What a minibinder needs to bind Sphingobacterium superoxide dismutase

The target is a superoxide dismutase from Sphingobacterium, an enzyme that disposes of superoxide radicals. Its site spans several helices and loops, with aromatic, aliphatic and charged side chains.

Target sequence: MENKNRRTFIKNSLGLTTGLLMTQVLTGSAVPSILGGADKFRFAKAALPYGYADLEPAIDAQTMQIHYERHYNNYVVAANEAIEAEKVDVKQAQDLLRNISKYSGKLRNNAGGAYNHELFWSVLRPVRTDNKPGGSLAKAIDTAFGSFDKFKEEFTKTALSQFGAGWAWLVADQGKLKIGGTPNQDNPLMDISAFKGVPLLGLDVWEHAYYLHYQNKRVEYVNSWWSLVNWDRVQQYFDKSDKG

The starting binder has 68 residues in three helices: MSEFLEELAEALREALSEADSLDDLIWIKDEFIALAGQEDPDGGRREFYEIAYEIWEEAVREREEAQQ

Structure prediction before any mutation:
């Protein structure tokens, strides 16, 4: 086998020249069908609850546009392609994720990415001063971590200690709150994950989430991100996890 | 560095050399890490990540210098 051919194959597998977002829209390849597979689970591309510039200055508009249109869209499309190719027969994303060990690495990465980013979009909102939880969520945070400030300290430490690409999470596990990280696009619903629980809040610490604005200063991204957390949505997720 | 890791490193350098923007550099690195994780989720993952990040950081630095 010629080294040039192997390098070309690897380079093409990296998707450098495919323009995957544009190809998927224009060529009809792997485009989700509104008429097909009503009895088969597929990820739907979640709409953003805000505009690309609405999270400024904590997350810049260019990052939001690229993150949503290129990275998130690719996870959704590639997940649905892998679901089709591997003949996945589940009714909802949670069933797929809890059994992800049965499926390919491609499906693990892209189904994880699709789930993780949908959660991420849902727990962001425009900047607020003095942004903190209230009610039963605030009490649960105090019980688990001692205070909201100590919670933020532990969460930030987790986000900064993630080697390479991954996520930092707040989860509920049988009514108790826990903080932990997952690598790549793994998440706490996955059977293969060492860190388990029902996700309430997730922070994307892949470079695509912050590098255009913050470069190697992940700590500045995390510090700014606190002003964006949609604590009302996190409370809703906590309420659902508590009801079992 | 194993022969497999050297082949992956060369493929990554070639892909990065064709990037048109910083977000392309980020995209290529992300896809390369994803592929490596799919192929060897538990094996040489840390060594591979360190090599990939070293190569990627060099490419970012070279782009920044060329724009000055």
């Amino acid at each position: 086998m010629e080294n040039k051919n192997r390098r070309t194959f690897i380079k093409n597998s990296l998707g450098l020249t495919t323009g995957l977002l544009m190809t998927q829209v224009l060529t009809g390849s792997a485009v989700p069908s509104i008429l097909g597979g009503a009895d088969k689970f597929r990820f739907a591309k979640a709409a953003l609850p805000y505009g690309y510039a609405d999270l400024e200055p904590a997350i810049d508009a260019q990052t939001m546009q690229i993150h949503y249109e290129r990275h998130y869209n690719n996870y959704v499309v590639a997940a649905n392609e892998a679901i089709e190719a591997e003949k996945v027969d589940v009714k909802q994303a949670q069933d797929l994720l809890r059994n992800i060990s049965k499926y390919s690495g491609k499906l693990r990465n892209n189904a994880g990415g699709a789930y993780n980013h949908e959660l991420f979009w849902s727990v962001l909102r425009p900047v607020r001063t003095d942004n903190k939880p209230g009610g039963s969520l605030a009490k649960a945070i105090d019980t688990a971590f001692g205070s909201f400030d100590k919670f933020k300290e532990e969460f930030t430490k987790t986000a900064l200690s993630q080697f390479g690409a991954g996520w930092a999470w707040l989860v509920a596990d049988q009514g108790k709150l826990k903080i932990g990280g997952t690598p790549n696009q793994d998440n706490p619903l996955m059977d293969i994950s060492a860190f388990k629980g029902v996700p309430l809040l997730g922070l994307d610490v892949w470079e695509h989430a912050y590098y255009l604005h913050y470069q190697n200063k992940r700590v500045e991204y995390v510090n700014s991100w606190w002003s964006l957390v949609n604590w009302d949505r996190v409370q809703q997720y906590f309420d659902k996890s508590d009801k079992g | 560095m194993s022969e497999f890791l050297e082949e992956l490193a060369e493929a990554l350098r070639e892909a990065l050399s064709e990037a048109d923007s910083l977000d392309d550099l980020i995209w290529i690195k992300d896809e390369f890490i994803a592929l490596a994780g799919q192929e060897d989720p538990d094996g040489g993952r840390r060594e591979f990540y360190e090599i990939a990040y070293e190569i990627w950081e060099e490419a970012v630095r070279e782009r920044e210098e060329a724009q000055q």

Every structure and outcome here is computed, and no binding has been measured. Each trial applies a set of swaps to the binder that is the running best and is compared with it.

1. What do Ala15Pro, Leu22Phe, Trp27Phe and Glu31Ile do together? The variant ranks far lower, with no reliable placement on the target. Trp27 had rested against target Arg70, His71 and Asn74, and Leu22 against target Leu212. Proline may also disrupt helix 1, but the swaps cannot be judged separately.

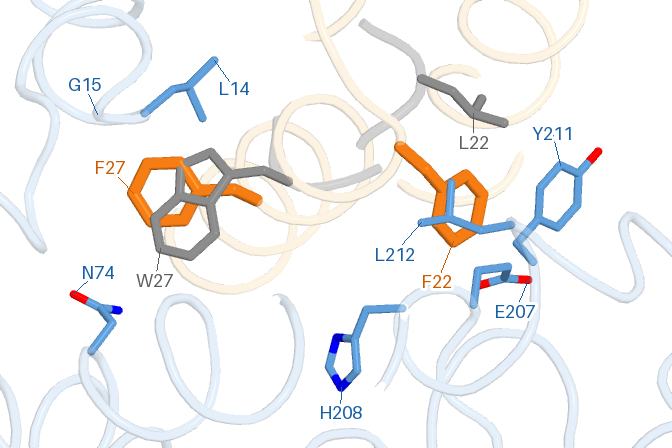
Trp27Phe and Leu22Phe, overlaid on the earlier pose near target Asn74 and Leu212, with old side chains gray, new ones orange and target residues blue. Here and below, any dashes link polar atoms that lie close in one sampled model; the text goes by what most predictions agree on, which may be fewer bonds.

2. How do Glu18Asp and Arg45Ile fare? Predicted binding is much weaker. In helix 3, isoleucine drops arginine's contact with target Pro183, and binder Tyr53 loses its hydrogen bond to target Glu207. Glu18 had only grazed the target, and these losses hardly explain so large a fall.

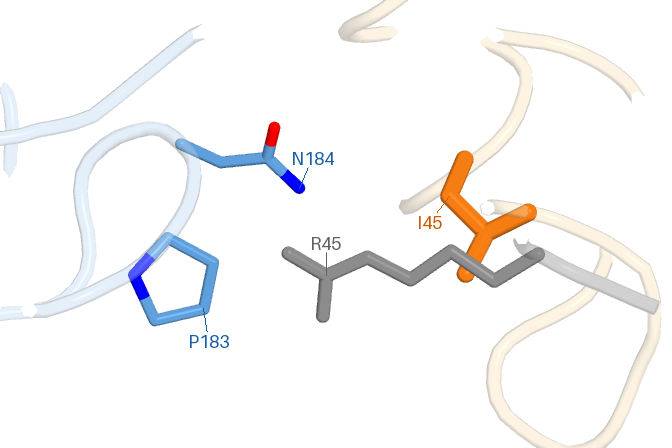
Arg45Ile beside target Pro183 and Asn184.

3. What follows from Glu10Arg, Glu50Arg and Tyr53Arg? The set is computed to be highly unfavorable. Arg53 forms a salt bridge with target Glu207, but the tyrosine's packing is gone and position 50 leaves target Phe163. In helix 1, Arg10 sits near target Arg7, where like charges may repel.

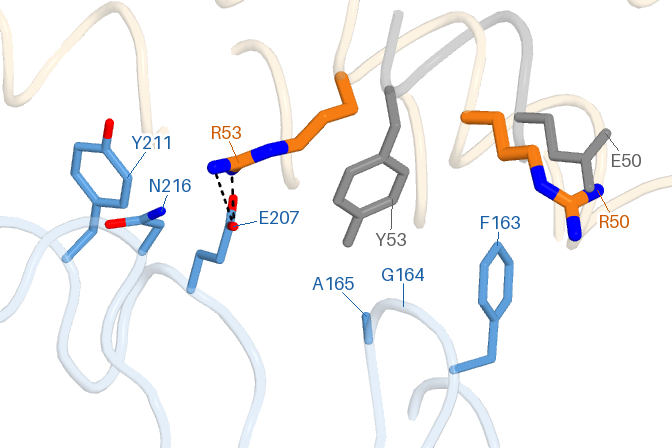
Tyr53Arg and Glu50Arg near target Phe163 and Glu207.

4. What about Asp24Glu, Phe32Leu and Tyr53Lys? They rank far lower and yield no trustworthy pose. Asp24 had paired with target Arg70, Phe32 had touched target Leu14, and Tyr53 had lain against target Gly164 and Glu207. Removing both rings may cost packing.

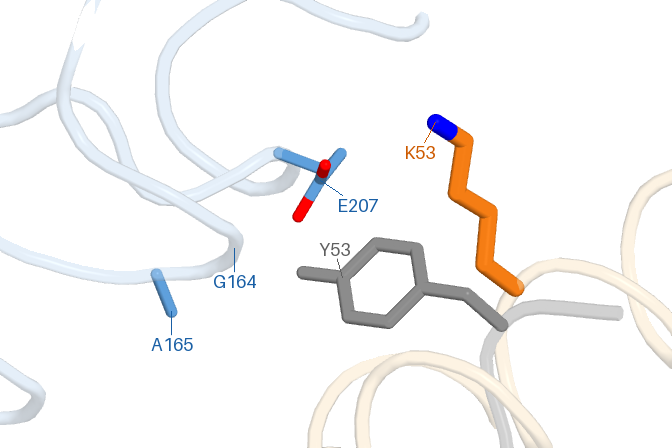
Tyr53Lys, overlaid on the earlier pose near target Gly164 and Glu207.

5. How does the binder respond to Leu8Tyr, Asp23Trp and Arg45Trp? Affinity is expected to fall. Trp23 lies against target Ile66, Arg70 and Leu212, but binder positions 23 and 24 both lose their salt bridges to that arginine. Tyr8 and Trp45 find no stable partner, so added bulk seems poor compensation.

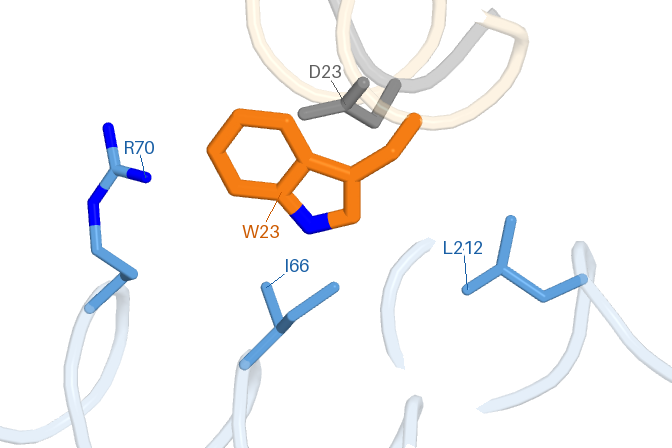
Asp23Trp among target Ile66, Arg70 and Leu212.

6. Where do Glu18Asp, Asp30Arg and Tyr53Phe lead? They are predicted to be severely damaging, and the pose becomes uncertain. Asp30, in helix 2, had met target Trp206 and hydrogen-bonded to target His208, a niche that a long cation may not suit. Phe53 also lacks the hydroxyl that could bond to target Glu207.

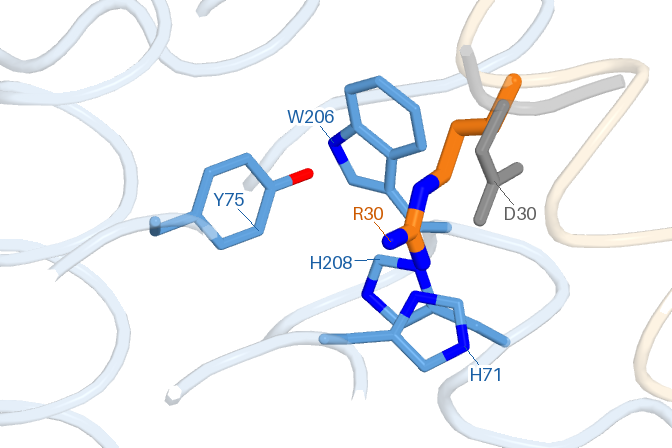
Asp30Arg, overlaid on the earlier pose near target Trp206 and His208.

7. What comes of Trp27Asp with Tyr53His? The pair ranks far lower. Asp27 makes a salt bridge to target Arg70 and a hydrogen bond to target His71, while His53 only brushes target Tyr211. The binder shifts, and its Gln38 leaves target Gly105 and Lys106. Polar contacts apparently cannot replace the larger rings.

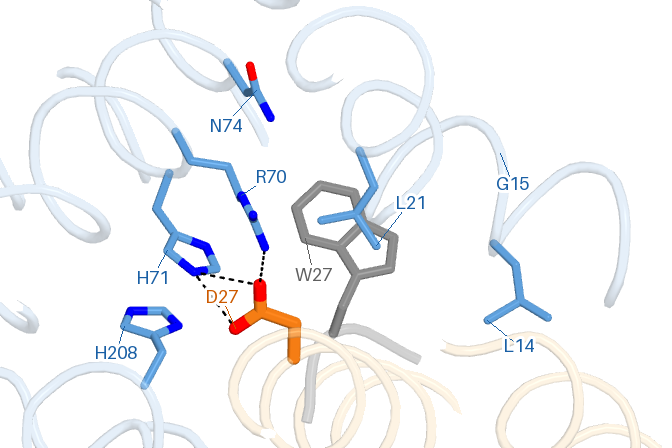
Trp27Asp near target Arg70, His71 and Asn74.

8. And Trp27Tyr with Arg46Glu? Predicted binding is far weaker. The pose moves, Tyr27 meets target Leu16 and His71, and binder Asp30 loses its hydrogen bond to target His208. Glu46 still touches target Phe163 despite the reversed charge. Either swap could drive the shift.

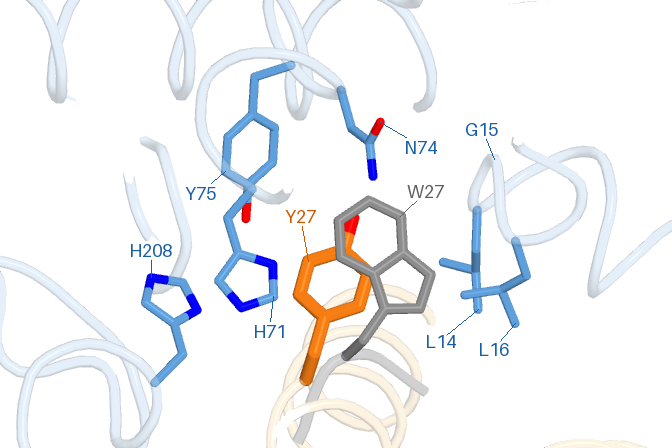
Trp27Tyr near target Leu16, His71 and Asn74.

9. What is the effect of Glu10Gln, Leu22His, Lys29Tyr and Glu31Tyr? They are expected to reduce affinity sharply, and no dependable complex emerges. Tyrosine cannot keep Lys29's salt bridge to target Glu207, and histidine is a more polar partner for target Leu212. Both may contribute.

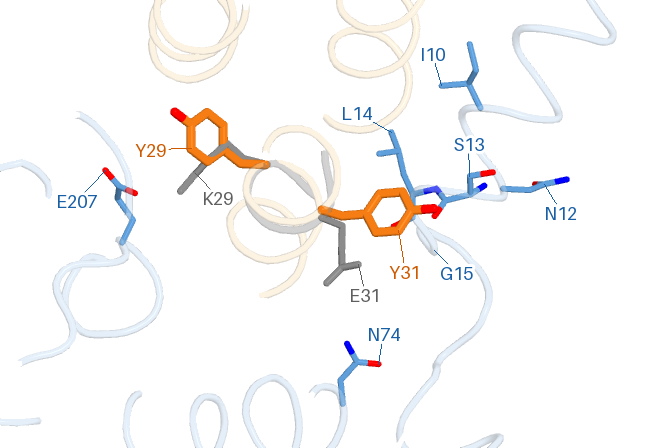
Glu31Tyr and Lys29Tyr, overlaid on the earlier pose near target Leu14 and Glu207.

10. How do Asp24Tyr, Asp30Tyr and Tyr49Arg compare? They rank far lower, without a credible pose. The original residues had made polar links to target Arg70, His208 and Asn184, respectively, and Tyr49 had also leaned on target Phe163. Any of these may matter.

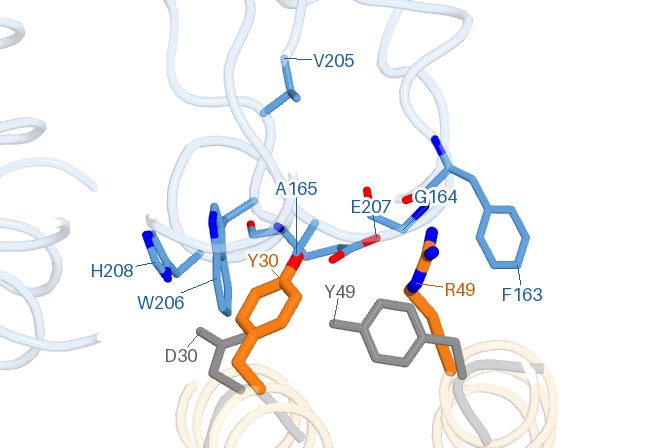
Asp30Tyr and Tyr49Arg, overlaid on the earlier pose near target Phe163 and His208.

11. What happens with Ala34Asn and Arg45Ser? The pair ranks higher and becomes the running best. Where alanine hardly reached the target, Asn34 in helix 2 hydrogen-bonds to target Tyr75 and Asn109 and rests against target Trp206. Ser45 bonds to target Asn184, and binder Asp42 gains a salt bridge to target Arg108. Compact polar groups seem to fit here, even though binder Tyr53 loses its hydrogen bond.

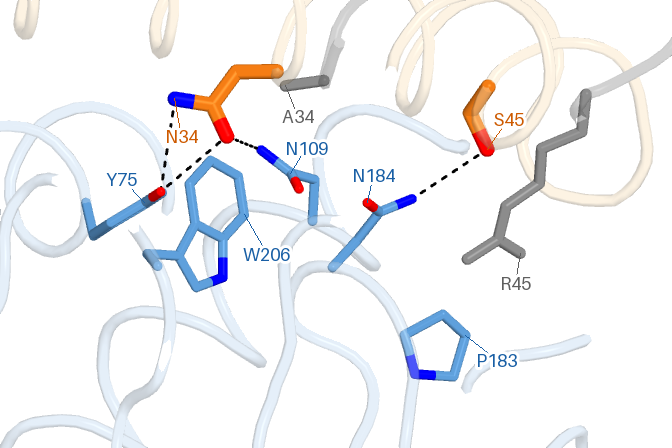
Ala34Asn and Arg45Ser near target Tyr75, Asn109 and Asn184.

12. What do Glu7Ala, Leu8Arg, Glu18Arg and Gln38Met bring? They are computed to be very unfavorable, leaving the placement unresolved. Helix 1 gives up Glu7's salt bridge to target Arg6 and adds positive charge near a basic stretch of the target. Methionine is also ill-suited to Gln38's hydrogen bond with target Asn110.

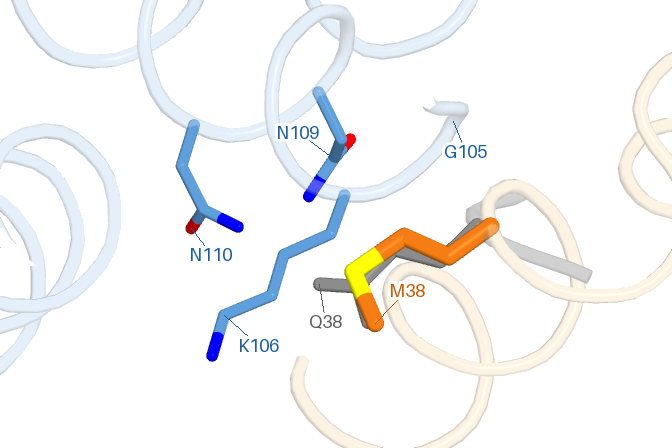
Gln38Met, overlaid on the earlier pose near target Lys106 and Asn110.

13. How do Trp27Tyr, Gly37Ile and Gln38Glu perform? They are predicted to be advantageous and are carried forward. Ile37 packs against target Asn109, Asn184 and Trp206, where glycine offered nothing. Tyr27 stays on target Arg70 and His71 and hydrogen-bonds to target Asn74, while Glu38 keeps the bond to target Asn110. Trp27Tyr also appeared in trial 8, so its surroundings probably matter.

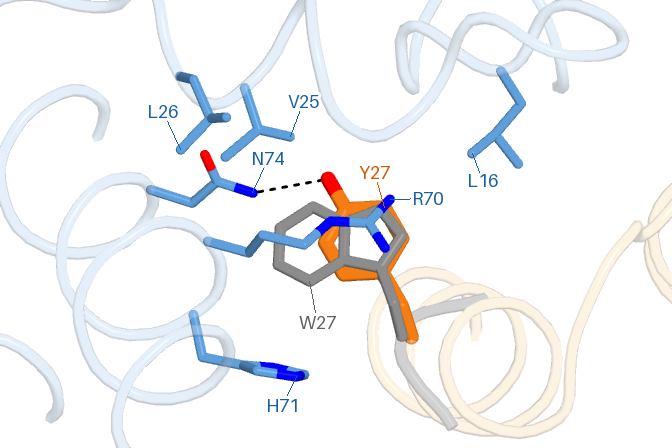
Trp27Tyr beside target Arg70, His71 and Asn74.

14. What results from Asp20Ser, Asp23Pro, Phe32Leu and Asn34Thr? Predicted binding is weaker. Thr34 loses the hydrogen bonds to target Tyr75 and Asn109, perhaps for lack of reach. Leu32 keeps target Leu14 but not Ile10 or Leu16, and Pro23 gives up the salt bridge to target Arg70.

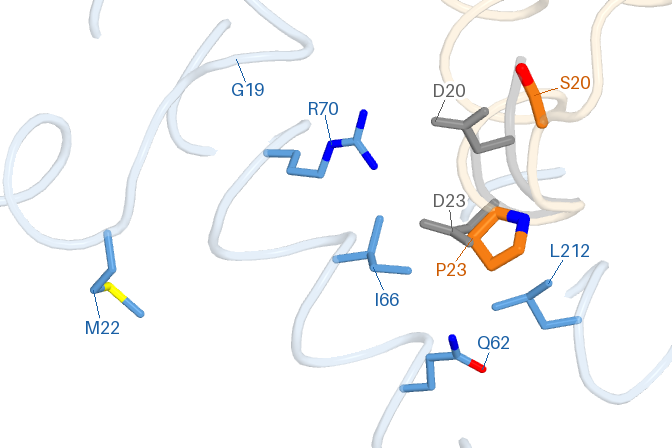
Asp23Pro and Asp20Ser near target Gly19, Ile66 and Arg70.

15. What about Asp23Ala, Glu50Arg, Trp56Phe and Glu57Ile? The set is expected to enhance affinity and becomes the running best. Ala23 keeps only target Leu212, Arg50 leaves target Phe163, Phe56 stays on target Tyr211, and Ile57 skims that ring. Binder Glu31 gains a hydrogen bond to target Asn74. The contacts do not clearly explain the gain, but Asp23's salt bridge appears dispensable.

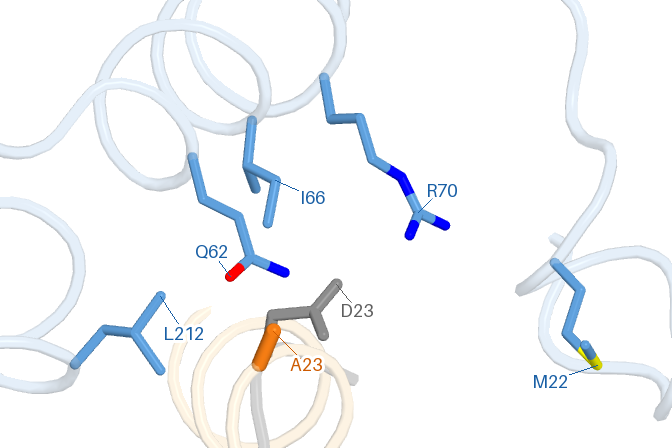
Asp23Ala near target Ile66, Arg70 and Leu212.

16. Where do Glu31Tyr, Phe32Ala and Ser45Thr leave the design? They are predicted to be tolerated, ranking about level, and are not kept. Tyr31 trades the bond to target Asn74 for packing on target Leu14 and Thr17, possibly offsetting the nonpolar contact lost with Phe32. Thr45, like the serine by now, only grazes target Asn184.

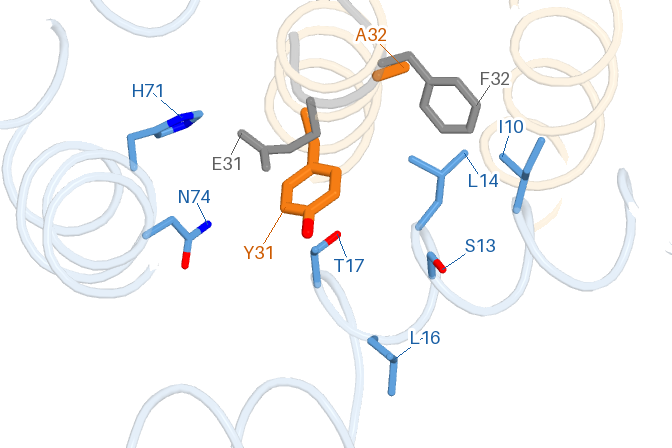
Glu31Tyr and Phe32Ala near target Leu14, Thr17 and Asn74.

17. How do Asp30Arg, Glu31Phe and Phe32Met fare? The variant ranks far lower and has no convincing pose. Asp30 had bonded to both the backbone and the side chain of target His208. Since positions 31 and 32 accepted other swaps in trial 16, Arg30 is the likeliest cause, though it is never tested alone.

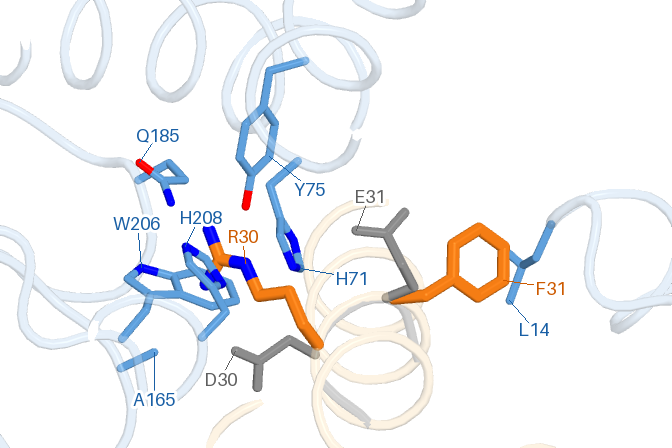
Asp30Arg and Glu31Phe, overlaid on the earlier pose near target Leu14 and His208.

18. What do Ile26Trp and Glu38Tyr do? Predicted binding is much weaker. In helix 2, Trp26 keeps isoleucine's target partners, His208, Tyr211 and Leu212, and adds Ile66 and Glu207, while Tyr38 still bonds to target Asn110. Binder Ala23 and Glu31 lose their contacts, however, so the larger rings may disturb the helix's fit.

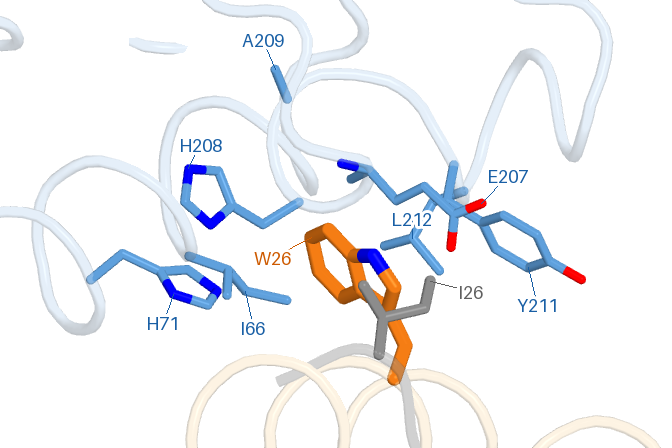
Ile26Trp among target Ile66, His208, Tyr211 and Leu212.

The overall best is the design from trial 15, which also carries the swaps of trials 11 and 13. It ranks far above the start and has a confidently predicted interface.

Final sequence: MSEFLEELAEALREALSEADSLADLIYIKDEFINLAIEEDPDGGSREFYRIAYEIFIEAVREREEAQQ

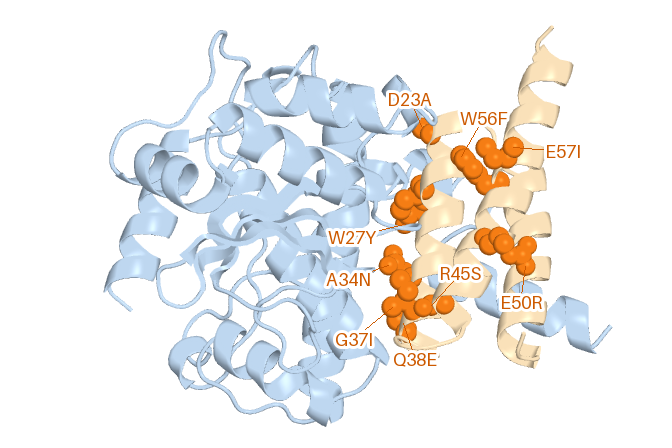
The final complex, with the target pale blue, the binder pale orange and side chains that differ from the start as orange spheres.

The predictions favor an interface centered on binder helix 2, although grouped swaps leave individual roles uncertain. They favor aspartate at 30 for target His208, asparagine at 34 for target Tyr75 and Asn109, and isoleucine at 37 against target Trp206. Moderate-sized nonpolar residues at 22 and 26 cover target Leu212, an aromatic ring at 27 meets target Arg70 and His71, and glutamine or glutamate at 38 bonds to target Asn110.

On the flanks, the favored designs keep helix 1 acidic opposite target Arg6, Arg7 and Lys11, and lysine at 29 beside target Glu207. In helix 3, aromatic rings at 49, 53 and 56 face target Phe163, Glu207 and Tyr211, and position 45 is small and polar. The predictions argue against sets of swaps that add bulk at 26 or 30, put arginine into helix 1, or replace Tyr53.